The target is a Knr4/Smi1-like domain-containing protein from Flavobacteriaceae.

Target sequence: MENVIKRIEELGYKTEGLDNEKIKEIENYYKISLPLEYKLFLAKIGKTGDKFLRGEDCFYDRIFELREYANELLKDDNSEFKLKKEHFVFYSHQGYIFAFFDTSLKENCPIYYYFEGDLEPKIKYDSLSSFFEEQLENHILYLKTRG

Starting minibinder sequence: MSRKFRHPLNSLEEVIDFLIRLAMQGNPALELRKAEEFLELVESGDAEFIKDFSPEDQEKVKELARAIIEALS

Backbone model:
Amino acid sequence: MENVIKRIEELGYKTEGLDNEKIKEIENYYKISLPLEYKLFLAKIGKTGDKFLRGEDCFYDRIFELREYANELLKDDNSEFKLKKEHFVFYSHQGYIFAFFDTSLKENCPIYYYFEGDLEPKIKYDSLSSFFEEQLENHILYLKTRG
Amino acid sequence: MSRKFRHPLNSLEEVIDFLIRLAMQGNPALELRKAEEFLELVESGDAEFIKDFSPEDQEKVKELARAIIEALS
Repeated sequence: MENVIKRIEELGYKTEGLDNEKIKEIENYYKISLPLEYKLFLAKIGKTGDKFLRGEDCFYDRIFELREYANELLKDDNSEFKLKKEHFVFYSHQGYIFAFFDTSLKENCPIYYYFEGDLEPKIKYDSLSSFFEEQLENHILYLKTRG
Repeated sequence: MSRKFRHPLNSLEEVIDFLIRLAMQGNPALELRKAEEFLELVESGDAEFIKDFSPEDQEKVKELARAIIEALS
């Protein structure tokens, strides 16, 4: 996790993290204990990634709404899947994709994705590190595409 | 009360970012469906977020969406 965050910071953007008080606020709001790898992301980049993940919902300004977005999508799909109390939704793409992990796992949490219409989530990444590595690789590819 | 494209898209740059990332989600069937829904929303005049774009910029957005649809078809 430290290595991928360093690579993101090397892009030279105006990223901002959260202080411990805001990280604790998230934990208190959802009544969970977040894994250290995710708290490292929040501390370094959790307020804004600047151009990194711009337009995606995974920063402090939306973090308190993400579970609601996920539940709305599940309801619209008539999915029987239910998010457990220990599940933390940390990412949403335009409301039709969300990602979550099980906070009862302390490290190397598998990342579940739910795509609109799938009716149940599936593991897409083996860890938070793998998720953020893919987002970084996609961002680098995007920069090359734009010139 | 549409929930389509929930995150605010406030500029041409944000719409282009969205469209390019739409094609990188790892689910080609969903990507195609969402690109088609986006294009229909723009063509029908129901896309609130681009109503303030110039006609030229609206056409650029449509052309990009059409290119993504063709690539995924």

Every structure and every effect on binding described here is a computational prediction, not a measurement.

## Arginine 21 to asparagine

How does R21->N, in the binder's first helix, affect the bound state? The bound state is predicted to be stabilised, and this variant becomes the working design. Arginine forms a salt bridge with target E56 and a hydrogen bond to the backbone of target R54. The shorter asparagine gives these up but still rests against E56 and hydrogen-bonds to it. Meanwhile, binder E13 and D17 settle against R54, and binder Q25 bonds to target Y91, so the benefit may come from a better fit nearby.

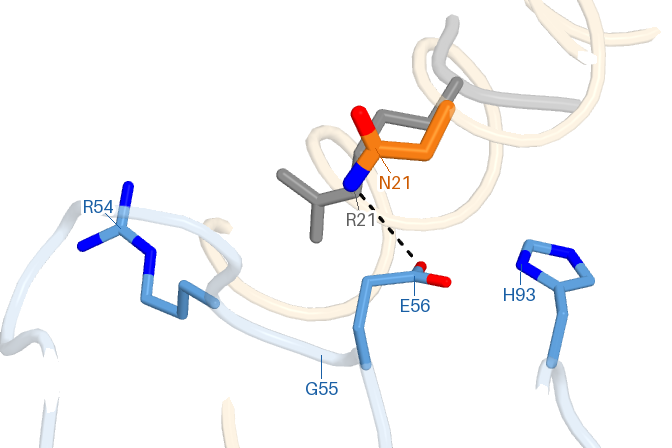
R21->N beside target R54, G55, E56 and H93, with the old side chain gray, the new one orange and target residues blue. Only one of the repeated predictions is pictured each time, with dashes for its possible hydrogen bonds; the text goes by what most predictions agree on, which may be fewer bonds.

## Phenylalanine 5 to isoleucine

Is the loop variant F5->I worth synthesizing for tighter binding? Probably not; predicted binding looks unchanged, so F5 stays. Phenylalanine touches target Q94 and Y96, whereas isoleucine reaches only Q94. The ring's contact with Y96 appears dispensable.

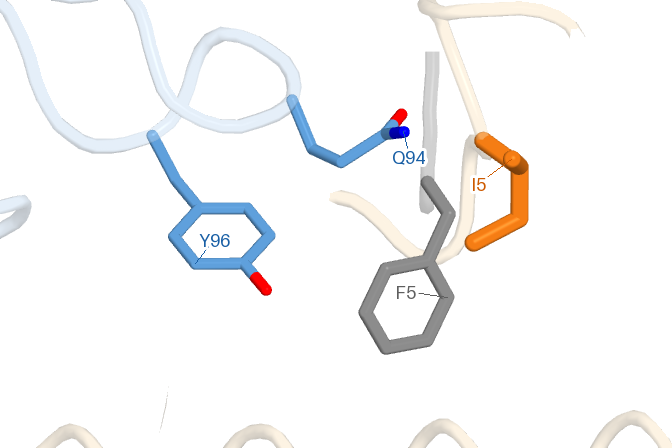
F5->I with target Q94 and Y96.

## Arginine 3 to lysine

What is the binding outcome of R3->K, in the same binder loop? A predicted improvement, which is carried forward. Arginine makes salt bridges with target E72 and D76 and bonds to the E72 backbone, while lysine finds no lasting partner. Binder H7 gains packing against target Q94, but the contacts do not clearly explain the benefit.

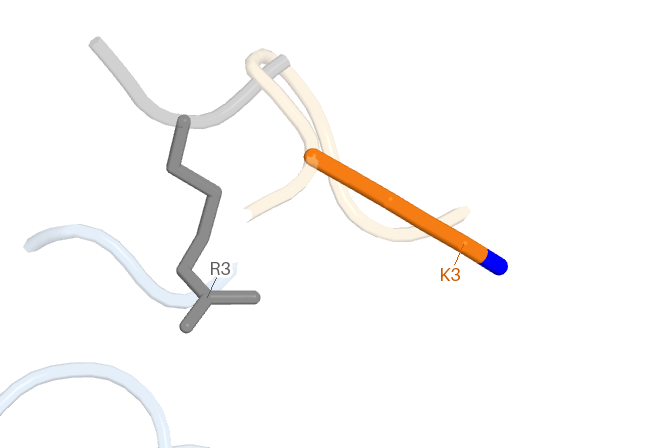
R3->K, with the old binder laid onto the new pose and no target residue near enough to draw.

## Methionine 24 to threonine

What does M24->T, in the first helix, do to the bound state? The modelled complex is destabilised, and M24 is retained. Methionine lies against target N138, which threonine only grazes. The short, branched side chain probably lacks the necessary reach.

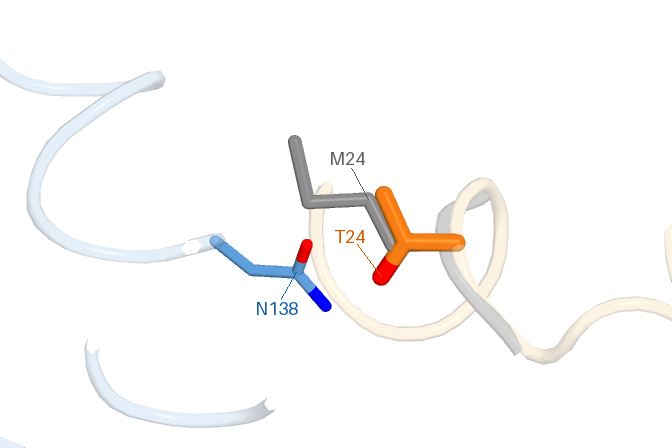
M24->T next to target N138.

## Aspartate 17 to leucine

Would D17->L, also in the first helix, be worth making? No, it is expected to bind worse, so D17 stays. Aspartate forms a salt bridge with target R54. Leucine touches both R54 and target Y142 but cannot pair with a charge. Neither that packing nor a new salt bridge from binder E13 to target K51 seems to compensate.

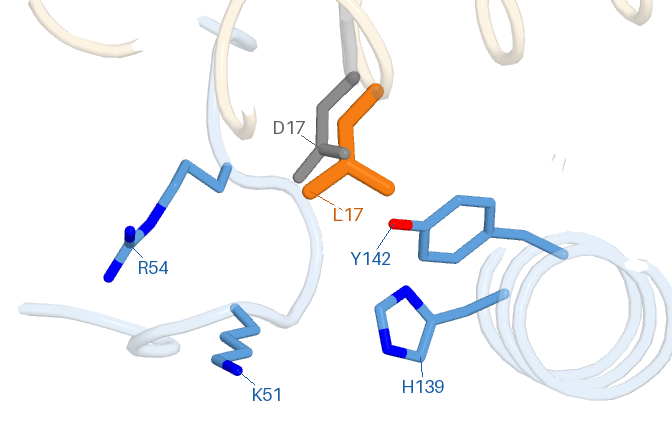
D17->L among target K51, R54, H139 and Y142.

## Leucine 30 to histidine

What happens to binding with L30->H, in the binder's second helix? A reduction is predicted, and leucine remains. It sits on a hydrophobic patch formed by target Y96, I97 and F115. The more polar histidine loses Y96, suggesting a poorer match to this surface. The backbone hydrogen bond between binder R6 and target Q94 also disappears, as does the salt bridge from binder R33 to target E116.

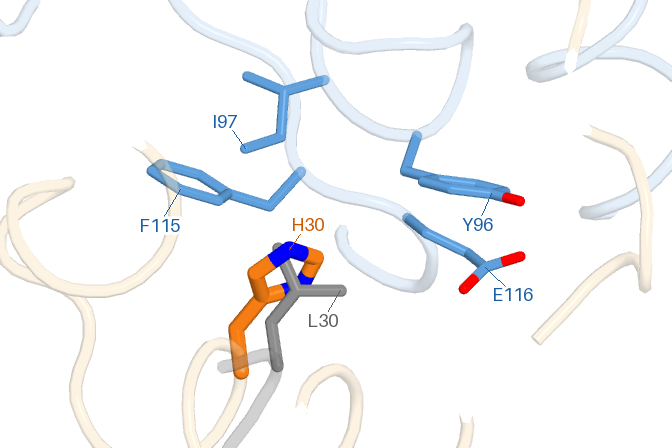
L30->H with target Y96, I97, F115 and E116.

## Histidine 7 to glutamate

How would you characterise the impact of the loop replacement H7->E? The computed bound state is greatly destabilised, so H7 is kept. Histidine hydrogen-bonds to target D57 and R62 and, through its backbone, to target Q94. Glutamate hardly meets D57 or R62, and neighbouring binder R6 loses its packing and backbone pairing with Q94. Repulsion from the acidic D57 may be unsettling the loop.

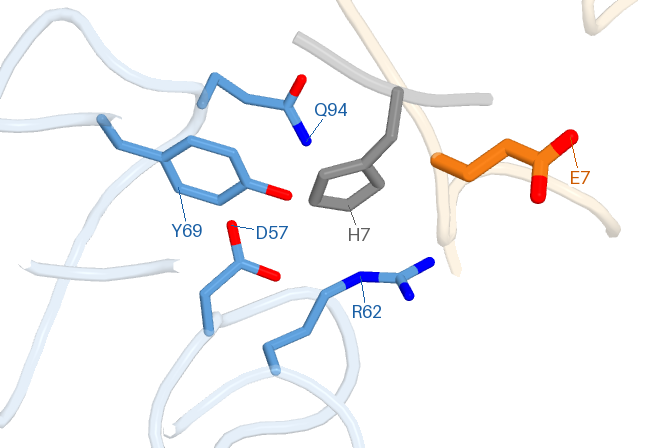
H7->E among target D57, R62, Y69 and Q94.

## Asparagine 21 to glutamate

Is N21->E, in the first helix, a candidate for synthesis? No, it is predicted to bind far worse, and N21 stays. Asparagine's hydrogen bond to target E56 gives way to a pair of nearby negative charges. Their repulsion probably outweighs glutamate's added contact with target H93.

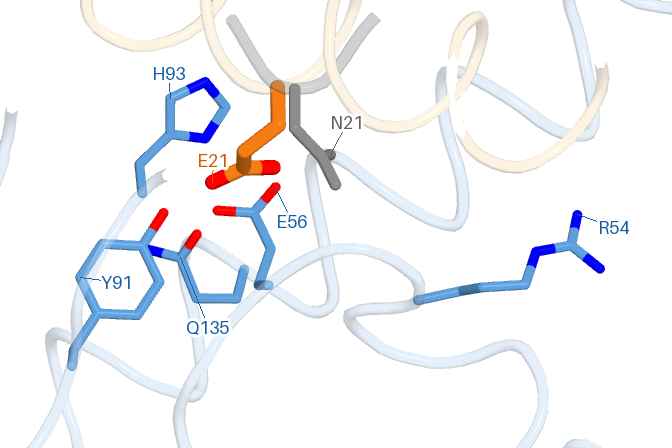
N21->E with target R54, E56, Y91, H93 and Q135.

## Isoleucine 20 to valine

What is the outcome of I20->V, in the same helix? No meaningful shift in predicted binding, so the working design keeps I20. Both side chains lean on target Y142, and valine, though one carbon smaller, appears sufficient.

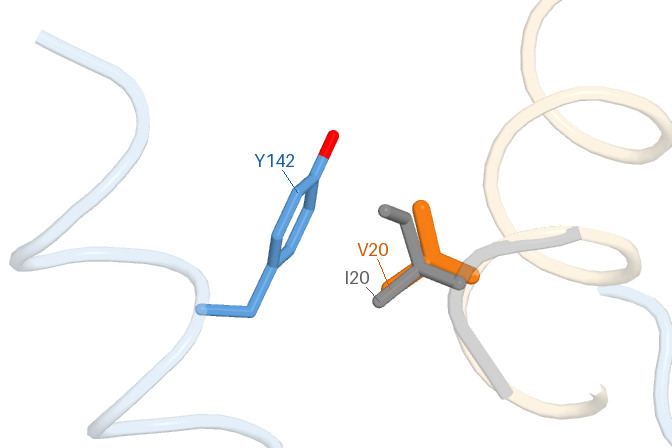
I20->V beside target Y142.

## Leucine 30 to methionine

How does the bound state respond to L30->M in the second helix? It is strongly destabilised in the prediction, and L30 remains. Methionine touches the same target residues, Y96, I97 and F115, so the local contacts do not explain the drop. As with histidine here, binder R6 loses its backbone pairing with target Q94. Leucine's shape may help seat the binder as a whole.

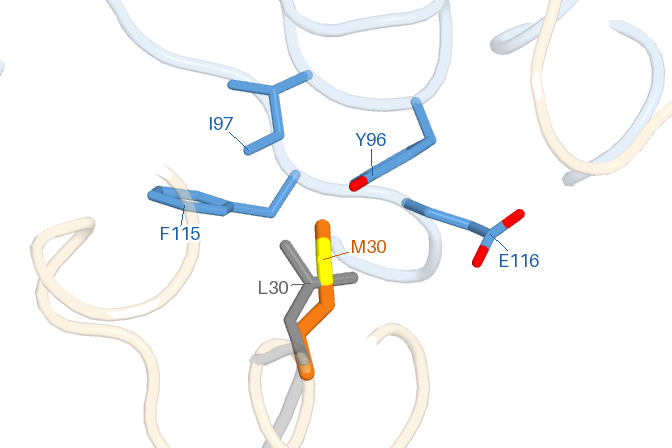
L30->M with target Y96, I97, F115 and E116.

## Aspartate 17 to threonine

If tighter binding is the goal, should the first-helix variant D17->T be made? No, its computed binding is much worse, and aspartate is retained. Threonine loses the salt bridge to target R54 and only brushes R54 and Y142, while binder H7 loses its hydrogen bond to target R62. Binder E13 now pairs with R54, apparently without making up the loss. Together with the leucine variant, this suggests that position 17 itself needs the negative charge.

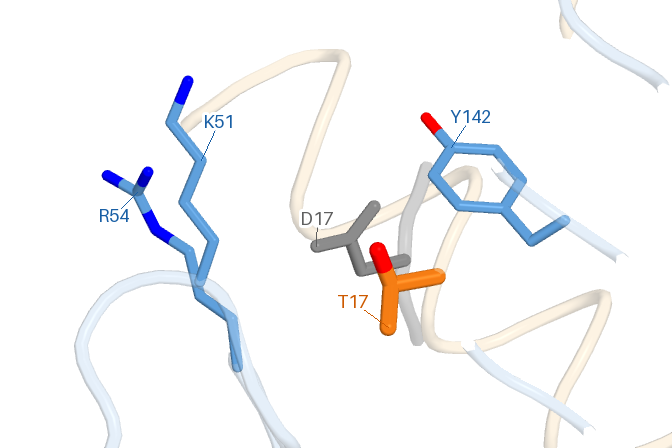
D17->T near target K51, R54 and Y142.

## Histidine 7 to lysine

What does the loop replacement H7->K mean for binding? A predicted reduction, so histidine stays. Lysine forms a salt bridge with target D57 and bonds to the backbone of target E56, but gives up histidine's contacts with target R62 and its packing on target Q94. With both an acid and a base nearby, histidine may suit this site because it can hydrogen-bond to each without carrying a full charge.

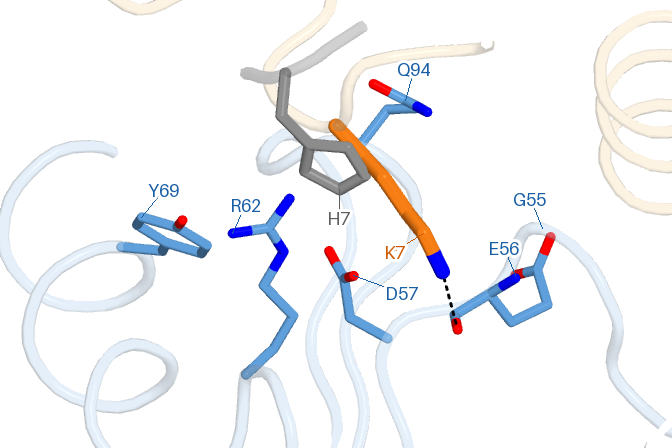
H7->K among target G55, E56, D57, R62, Y69 and Q94.

## Arginine 6 to lysine

What impact does R6->K, in the same loop, have on the bound state? The modelled complex is stabilised, and K6 joins the working design. Lysine preserves arginine's salt bridge with target E72, its packing on target Y69 and Q94, and its backbone hydrogen bonds to Q94. It also touches target G95, so the slimmer side chain may let the loop fit more closely.

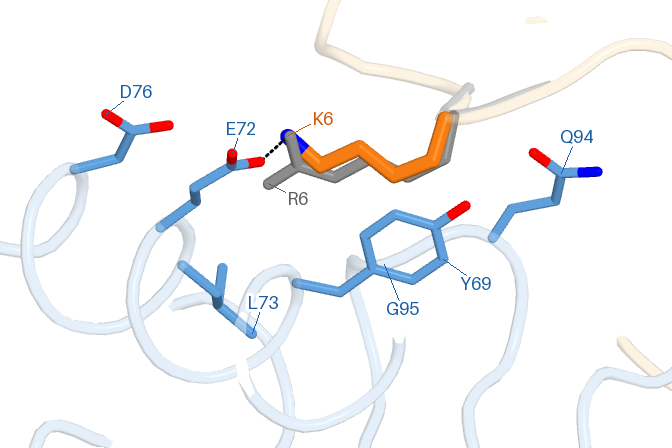
R6->K with target Y69, E72, L73, D76, Q94 and G95.

## Glutamate 14 to glutamine

Does E14->Q, in the first helix, merit synthesis? No, weaker binding is expected, and E14 is kept. Both residues lie against target R54, so the contacts leave the difference unexplained.

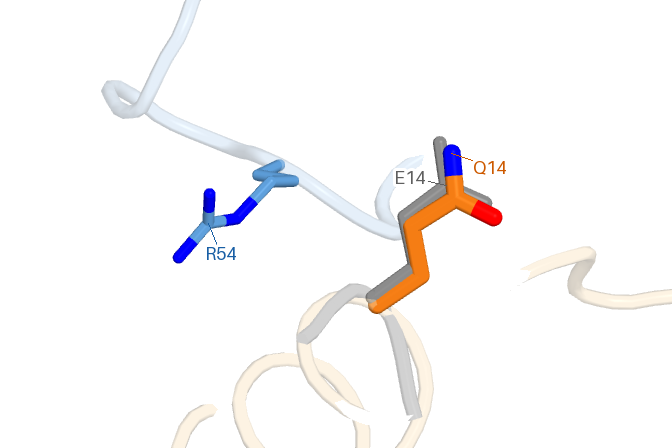
E14->Q beside target R54.

## Glutamate 14 to leucine

What is the binding outcome of E14->L? No meaningful shift is predicted, and the working design is unchanged. Leucine also rests on target R54, while binder H7 trades contacts with target R62 and Y69 for target G55. Because uncharged leucine is tolerated, loss of charge alone is unlikely to explain the glutamine result.

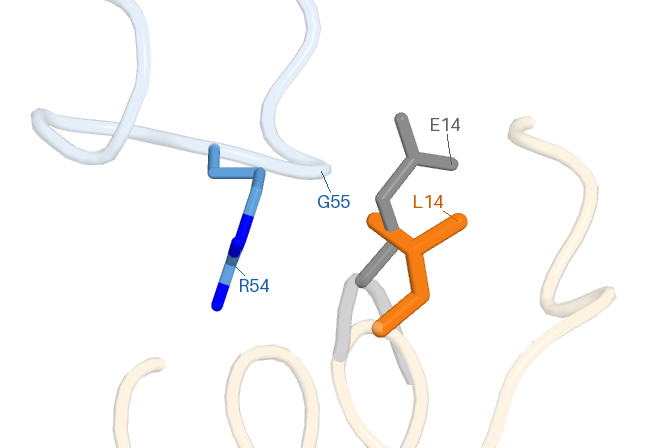
E14->L with target R54 and G55.

## Leucine 22 to phenylalanine

How is the bound state affected by L22->F, in the first helix? It is predicted to be greatly destabilised, so L22 stays. Leucine touches target Y96, whereas phenylalanine meets target H93 and I97 instead. Binder F18 also loses Y96, and binder Q25 switches its hydrogen bond from target Y91 to Y113. The bulkier ring seems to disturb the surrounding fit.

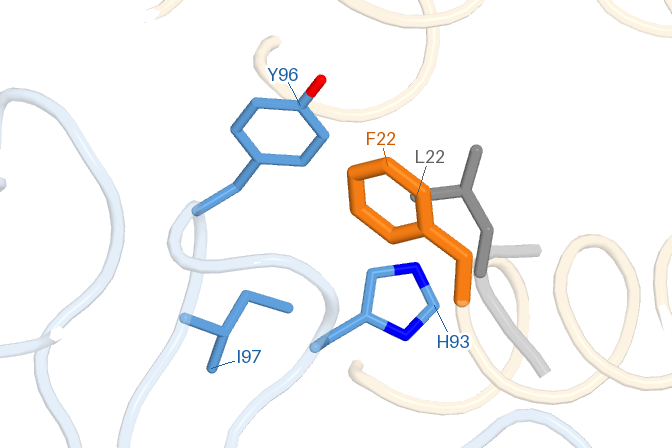
L22->F among target H93, Y96 and I97.

## What the target asks of a binder

The best design combines R3->K/R6->K/R21->N. It is predicted to bind far better than the starting design, and its interface is modelled with confidence.

Final sequence: MSKKFKHPLNSLEEVIDFLINLAMQGNPALELRKAEEFLELVESGDAEFIKDFSPEDQEKVKELARAIIEALS

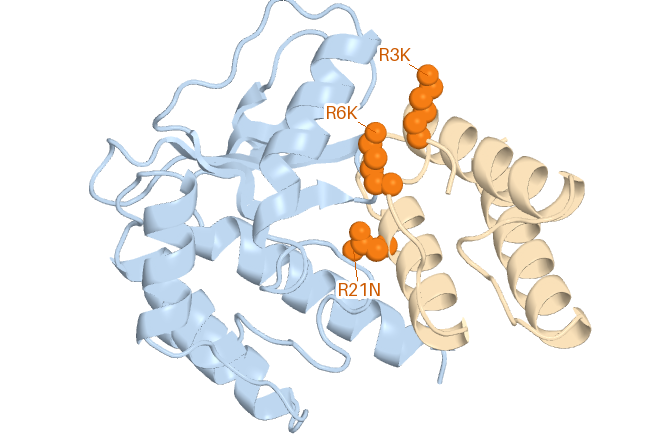
The final complex, with the target pale blue, the binder pale orange and the side chains of R3->K/R6->K/R21->N as orange spheres.

In the binder's opening loop, the predictions favor a backbone paired with target Q94, lysine at position 6 to meet target E72, and histidine at 7 to link target D57 and R62. Lysine is also preferred to arginine at 3, although it has no steady partner.

Along the first helix, they favor aspartate at 17 for target R54 and a small, neutral amide at 21 near target E56 and Y91. Leucine at 22 suits target Y96, and the long methionine at 24 reaches target N138 and L141. In the second helix, they favor leucine at 30 over target Y96, I97 and F115.

The binder has some freedom at positions 5, 14 and 20, which accept isoleucine, leucine and valine respectively. The predictions argue against glutamate at 7 or 21, lysine at 7, glutamine at 14, losing the charge at 17 and shortening the side chain at 24. They also call for care around target Y96, where even the hydrophobic replacements L22->F and L30->M carry a large predicted cost.